Side-chain replacements in a minibinder against 3-deoxy-D-manno-octulosonic acid kinase

The target was 3-deoxy-D-manno-octulosonic acid kinase from Alcaligenaceae.

Target sequence: MLFDSRRLGAPDPALLRPESYGSTARPVQAGGRQAAWFVDGAGWHGVLRGYRRGGLVARLSRDAYLWQGEERTRPFREYRLLAMLCAHGLRVPAPLAAGYWRSGLTYRAAILIERIPDVRPLAQVLDAPACAAAGRAIADMHAAGVWHADLNAFNILLDARGHAWLIDFDRGTAGGVSPRARQANLDRLKRSLVKVAGEPGVAAWQRIVAAYRG

Starting binder sequence: EESEVGLMPLPNDDGTVTVVLFENDEVRAIVRVPPERFFDEYEAAAERNGSGVLDLDEAEELLRELR

Predicted complex (target, then binder):
Amino acid sequence: MLFDSRRLGAPDPALLRPESYGSTARPVQAGGRQAAWFVDGAGWHGVLRGYRRGGLVARLSRDAYLWQGEERTRPFREYRLLAMLCAHGLRVPAPLAAGYWRSGLTYRAAILIERIPDVRPLAQVLDAPACAAAGRAIADMHAAGVWHADLNAFNILLDARGHAWLIDFDRGTAGGVSPRARQANLDRLKRSLVKVAGEPGVAAWQRIVAAYRG
Amino acid sequence: EESEVGLMPLPNDDGTVTVVLFENDEVRAIVRVPPERFFDEYEAAAERNGSGVLDLDEAEELLRELR
Repeated sequence: MLFDSRRLGAPDPALLRPESYGSTARPVQAGGRQAAWFVDGAGWHGVLRGYRRGGLVARLSRDAYLWQGEERTRPFREYRLLAMLCAHGLRVPAPLAAGYWRSGLTYRAAILIERIPDVRPLAQVLDAPACAAAGRAIADMHAAGVWHADLNAFNILLDARGHAWLIDFDRGTAGGVSPRARQANLDRLKRSLVKVAGEPGVAAWQRIVAAYRG
Repeated sequence: EESEVGLMPLPNDDGTVTVVLFENDEVRAIVRVPPERFFDEYEAAAERNGSGVLDLDEAEELLRELR
């Protein structure tokens, strides 16, 4: 069967290695539990993100960990969630590649996702239109049956046209979102907004909830 | 002595995925399948092995069954 990857060229594991991009890979300065880089290729711009397994046994290098049973790779789950959300027309980064590399008892994993140009996190843009856009984006995500595992003010991005994008679906789930799970997402976002902005954060959250409800 | 095994789904324009199995950075196998078939079968195999990452034998068997 002929290989037919038209977006990324020939299949090459170097796609998922930040070192293969040399000095053109730039670290993403957003906080978080995962290393991330801005990377570029022929006709595409991406964010390359490494996954850290839970339950660290030993650190063997900056990006390799000894794994133990019952833990599961997350690159394919996040890839799958993003692809489904894109198919539903939601503004999430399109997945470009994912993979893992295993050698004996060690592994690395990564996902390469579309870079969204000209965005600012909600944490830096708390005006009423941004909050309304964020509320609608979260409502659309929940209507698609997807729950976000860490919905915070840095995982909601506003583009230059005022639309809200959701990112970082690591540990997210599909298959429906109960009223309690919906509220858990909103409560986590409230804590993030209050931490970033205090009283203006509470006001922003109230606008988000108003738009979320309709 | 130990090979490095990589498994990488790549999306195609027609909505399928090209799944590439690497051994020591060389292409060992390629299949093209509907994405939900790959993801469902991968999750089943990962659940059976308890770790979520497949070794070479497990990954080869998965791709053989997907063909």

All structures and binding effects described here were predicted by computation, and none was measured.

1. Replacing binder leucine 7 (first strand) and phenylalanine 38 (first helix) with glutamine gave a large predicted loss against the starting design. Leu7 had rested on target Tyr100 and shared a backbone hydrogen bond with it, while binder Phe38 lay against target Phe76. The new design could not be placed reliably on the target. Polar amides probably suited these aromatic partners poorly, although the two replacements were not separated. The starting design was retained.

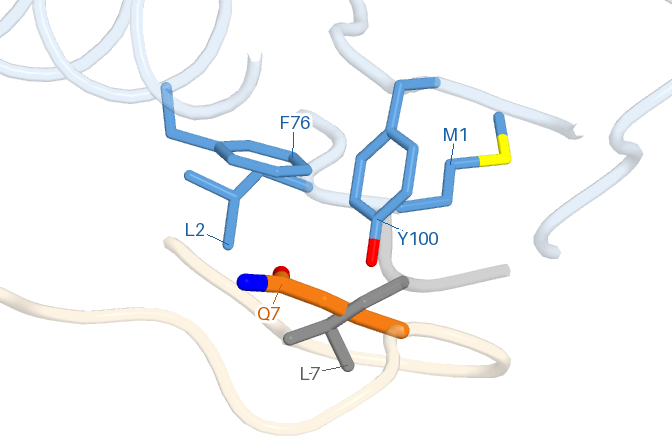
Binder leucine 7 to glutamine near target Phe76 and Tyr100, with the old side chain gray, the new one orange and target residues blue. The close-ups each come from a single predicted structure, whose polar contacts are dashed; the text follows the consensus of the predictions, so the two can differ.

2. The design combining methionine 8 to valine, in the binder's first strand, with valine 53 to tyrosine, in a loop, ranked worse. Val8 kept the methionine's contact with target Leu16 but exchanged Gly99 for Trp101. Binder Tyr53 still met target Tyr100 and Tyr107 and newly reached Glu71 and Arg72; it stopped packing against target Arg102, though its backbone hydrogen bond to that residue survived. Either change in packing could have been responsible, and both replacements were dropped.

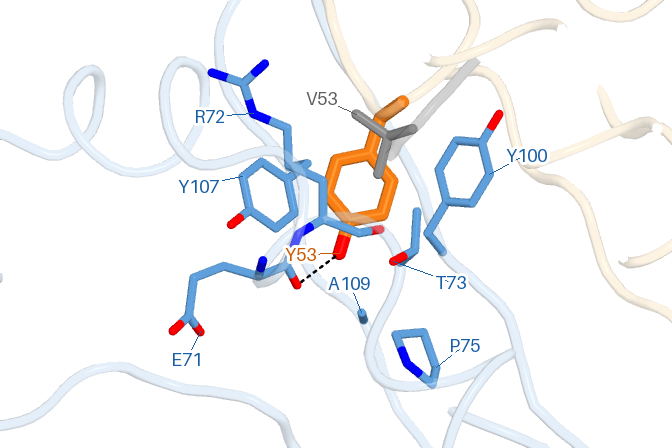
Binder valine 53 to tyrosine, with target Glu71, Arg72, Tyr100 and Tyr107.

3. Glycine 52 to glutamate, in a binder loop, was predicted to destabilize the complex greatly. Gly52 had only grazed target Arg72 and Thr73, and no dependable binding arrangement emerged for the new design. Such faint original contacts did not explain the size of the loss. The starting design remained the best design so far.

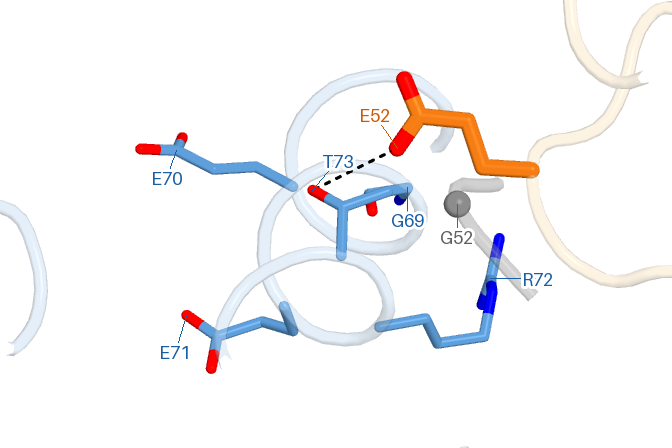
Binder glycine 52 to glutamate, with target Glu71, Arg72 and Thr73.

4. Phenylalanine 38 to tyrosine, in the first helix, left the binder less likely to bind, by the model. Both rings lay against target Phe76, and binder Arg32 gained a contact with target Leu2. No lost contact accounted for the result, though the added hydroxyl may have been costly in a hydrophobic setting. Phenylalanine was kept.

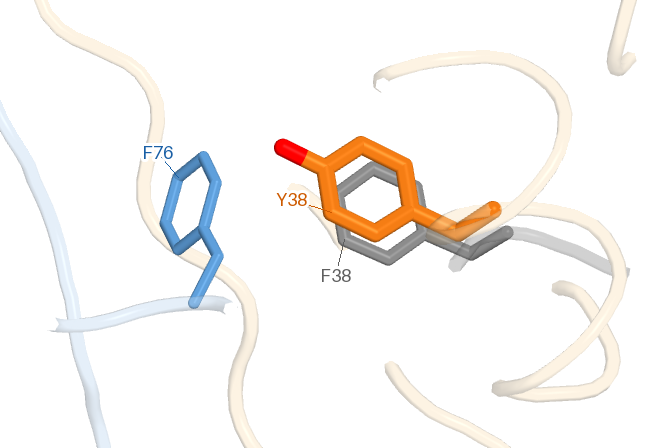
Binder phenylalanine 38 to tyrosine beside target Phe76.

5. Changing binder leucine 7 to phenylalanine produced a design that ranked far worse and was discarded. Where Leu7 had joined the first strand to target Tyr100 through both backbone and side chain, the model now found no convincing complex. Since phenylalanine is also hydrophobic, the result suggested that size and shape mattered here, with a rigid ring perhaps disturbing the strand pairing.

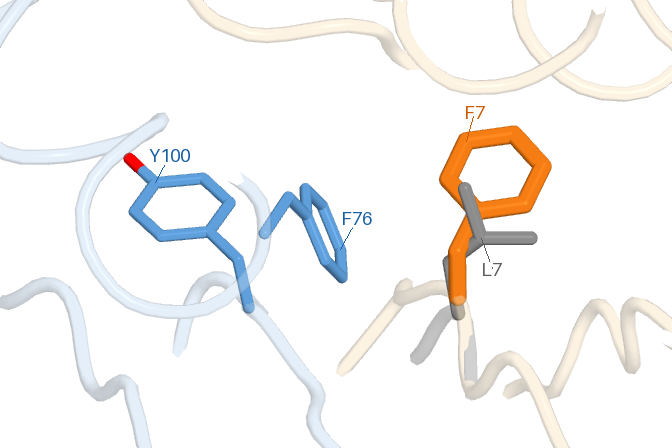
Binder leucine 7 to phenylalanine, with target Phe76 and Tyr100.

6. Two binder loop replacements, glutamate 4 to aspartate and aspartate 25 to alanine, were together expected to hurt binding severely. Both original residues had formed salt bridges with target Arg17; Glu4 also touched target Trp101 and Ser103, and Asp25 target Pro13. The new design had no trustworthy placement and was set aside. Shortening one acid and removing the other plausibly weakened the pairing with the arginine, but their separate effects were unknown.

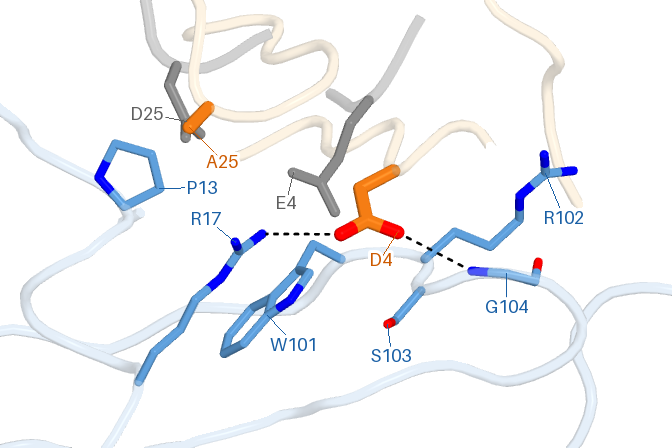
Binder glutamate 4 to aspartate and aspartate 25 to alanine, with target Pro13, Arg17, Trp101 and Ser103.

7. Leucine 10 to isoleucine, in the binder's first strand, left predicted binding about unchanged. Leu10 had contacted target Phe3, Ser5, Pro11 and Ala97, whereas Ile10 kept only Phe3, and binder Glu36 lost its salt bridge to target Arg80. New backbone hydrogen bonds, from binder Pro9 to target Ala98 and from binder Ser51 to target Arg72, may have compensated. The replacement was not carried forward.

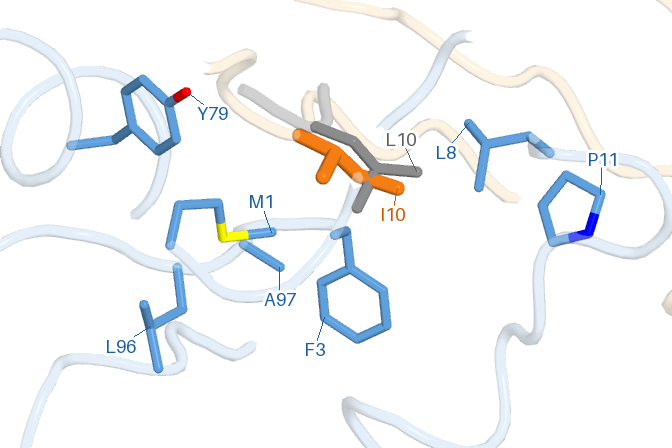
Binder leucine 10 to isoleucine, with target Phe3, Pro11 and Ala97.

8. Glycine 50 to tyrosine, in a binder loop, brought a predicted loss. The glycine had no persistent target contact, and the tyrosine merely brushed target Arg59. Elsewhere, binder Met8 and Pro9 gained contacts with target Pro13 and Ala98, while binder Phe22, Asp25 and Glu36 lost theirs with target Asp12, Pro13 and Arg80, respectively. The ring apparently shifted the interface without finding a useful partner, and glycine stayed.

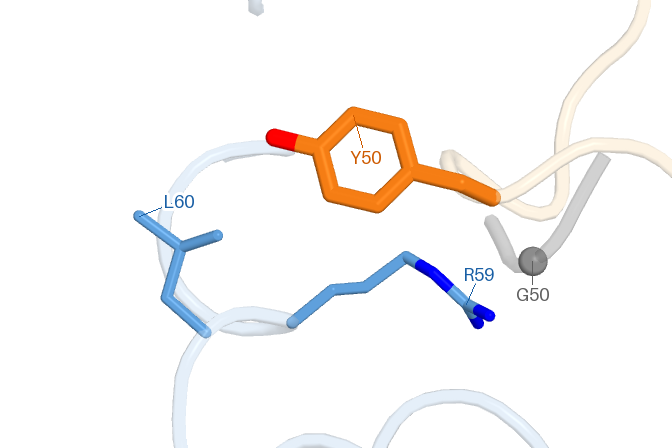
Binder glycine 50 to tyrosine near target Arg59 and Leu60, with the old binder overlaid on the new pose.

9. With phenylalanine 39 changed to glutamate in its first helix, the binder was far less likely to bind, by the model. Phe39 had nestled against Phe76, Tyr79 and Arg80 on a target helix, and the new design could not be positioned with confidence. Although glutamate can pair with arginine, this patch appeared to need a broad nonpolar surface. The starting design was again retained.

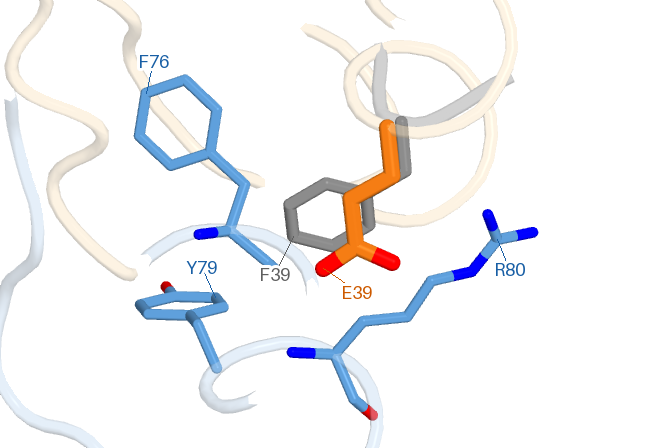
Binder phenylalanine 39 to glutamate, overlaid on the earlier design's pose, with target Phe76, Tyr79 and Arg80.

10. Glutamate 2 to proline and glycine 52 to glutamate, both in binder loops, were together predicted to stabilize the complex. Pro2, like the residue it replaced, only skimmed target Ser103 and Gly104. Binder Glu52 lay against target Arg72 and Thr73 and hydrogen-bonded to their backbone. Binder Met8 also reached target Pro11 and Pro13, and binder Glu43 formed a salt bridge with target Arg80, while binder Phe22 left target Asp12. Because Glu52 alone had ranked far worse in design 3, its effect seemed to depend on Pro2, in a way the contacts did not explain. This became the best design so far.

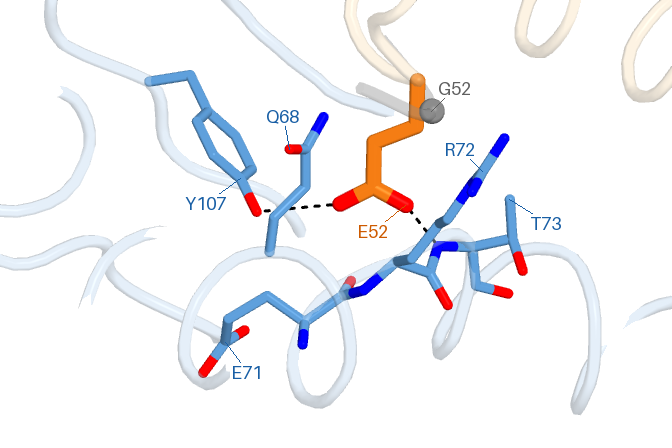
Binder glycine 52 to glutamate, with target Glu71, Arg72, Thr73 and Tyr107.

11. On that new background, alanine 46 to leucine in the binder's first helix gave a large predicted loss. Ala46 had made no lasting contact with the target, yet the leucine design yielded no reliable complex. A larger side chain may have crowded the binder's own fold or the nearby interface, though the contacts offered no direct evidence. Alanine was kept.

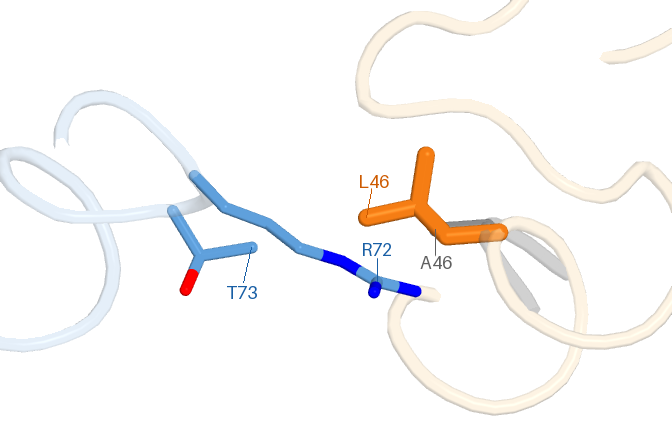
Binder alanine 46 to leucine, overlaid on the earlier design's pose, with target Arg72 and Thr73.

12. Glycine 6 to leucine, in the binder's first strand, was expected to help binding. Gly6 had scarcely reached target Tyr100 and Trp101, whereas Leu6 settled against both, as well as target Pro13 and Gly99. The leucine probably filled a hydrophobic space that glycine had left open. Binder Pro2 also gained packing with target Ser103, and binder Glu52 lost packing with target Thr73. Leu6 joined Pro2 and Glu52 in the best design so far.

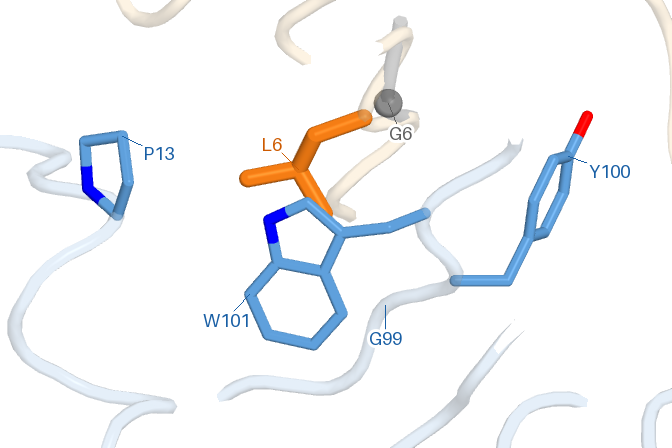
Binder glycine 6 to leucine, with target Pro13, Gly99, Tyr100 and Trp101.

13. The design carrying serine 51 to glutamine, in a binder loop, ranked far worse. Ser51 had lightly touched target Trp67 and Arg102, while Gln51 hydrogen-bonded through its backbone to target Arg72. However, binder Leu7 lost its packing with target Phe76 and Tyr100, as did binder Asn12 with target Phe3. These losses along the strand probably outweighed the new bond, and serine was retained.

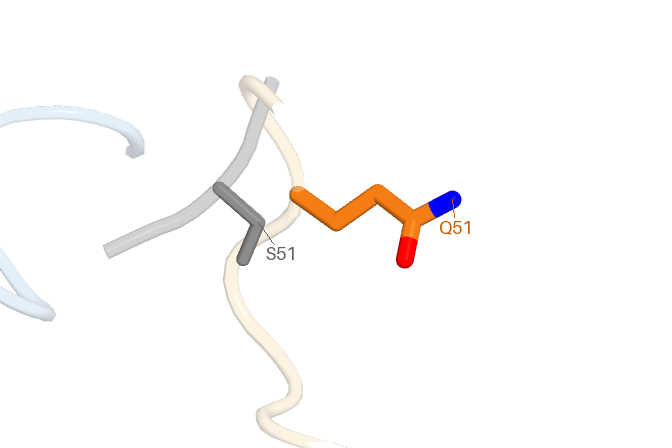
Binder serine 51 to glutamine, with the old binder overlaid on the new pose.

14. Phenylalanine 39 to valine, in the binder's first helix, was predicted to destabilize the complex severely and was not adopted. Without the ring that had covered target Phe76, Tyr79 and Arg80, the binder's placement was uncertain. Together with design 9, this suggested that hydrophobicity alone was insufficient and that the patch needed the reach of a large side chain. Valine is also a poor helix former.

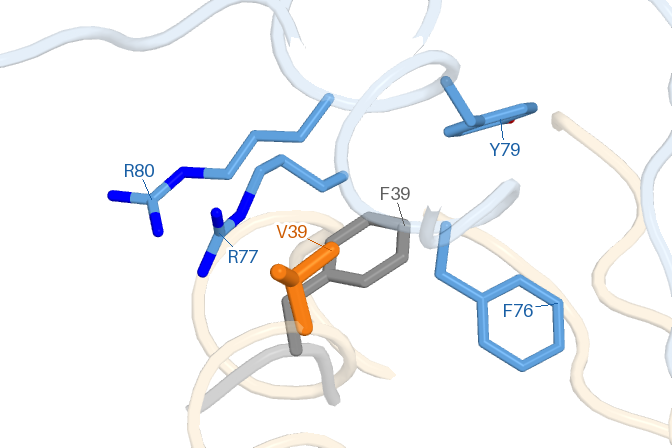
Binder phenylalanine 39 to valine, with target Phe76, Arg77, Tyr79 and Arg80.

15. Proline 9 to isoleucine, in the binder's first strand, gave a predicted gain. Ile9 preserved the proline's contacts with target Phe76 and Ala98, including the backbone hydrogen bond to Ala98, and added target Tyr79. Isoleucine suits strands, and its fuller coverage of the aromatic patch apparently outweighed a lost salt bridge between binder Asp40 and target Arg80. The replacement was carried forward.

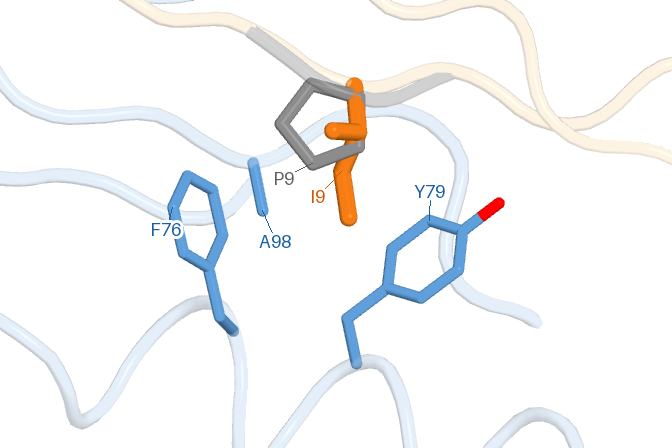
Binder proline 9 to isoleucine, with target Phe76, Tyr79 and Ala98.

16. After aspartate 13 was changed to asparagine in a binder loop, the design ranked about the same. Asp13 had contacted target Ser5, formed a salt bridge with target Arg6 and hydrogen-bonded to the backbone of target Asp4 and Arg6, but sat near the like charge of Asp4. Neutral Asn13 touched and hydrogen-bonded to Asp4 alone, and binder Met8, Ile9 and Asn12 lost some packing. Relief of repulsion may have balanced these losses. Aspartate was kept.

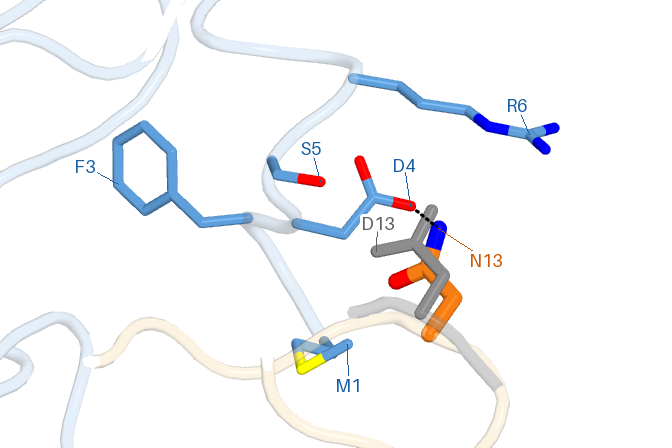
Binder aspartate 13 to asparagine, with target Asp4, Ser5 and Arg6.

The best design overall was design 15, which combined Pro2, Leu6, Ile9 and Glu52. It ranked far better than the starting design, and its interface was predicted with confidence.

Final binder sequence: EPSEVLLMILPNDDGTVTVVLFENDEVRAIVRVPPERFFDEYEAAAERNGSEVLDLDEAEELLRELR

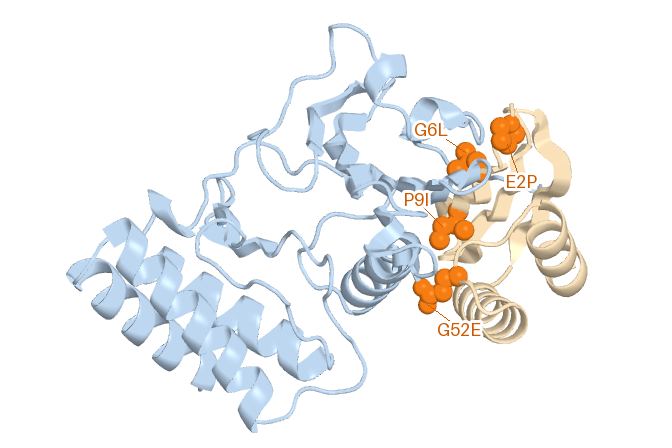
The whole final complex, with the target pale blue, the binder pale orange and side chains that differ from the start as orange spheres.

The predictions favored a binder strand paired through the backbone of positions 5, 7 and 9 with target Arg102, Tyr100 and Ala98. Along it they preferred aliphatic side chains: leucine at 6 and 7, isoleucine at 9, and either at 10. On the binder helix they favored phenylalanine at 38 and 39, covering target Phe76 and Tyr79. Around this core, the preferred binder kept Glu4 and Asp25 beside target Arg17, Met8 against target Leu16 and Val53 against target Tyr100 and Tyr107. Binder Glu52 was favored only in company with Pro2.

The predictions argued against an aromatic ring at binder position 7, added polarity at 38, a small or charged residue at 39, and trimming both acids that faced target Arg17. They also disfavored the larger side chains tried at binder positions 46, 50 and 51, where small residues had made little or no contact with the target.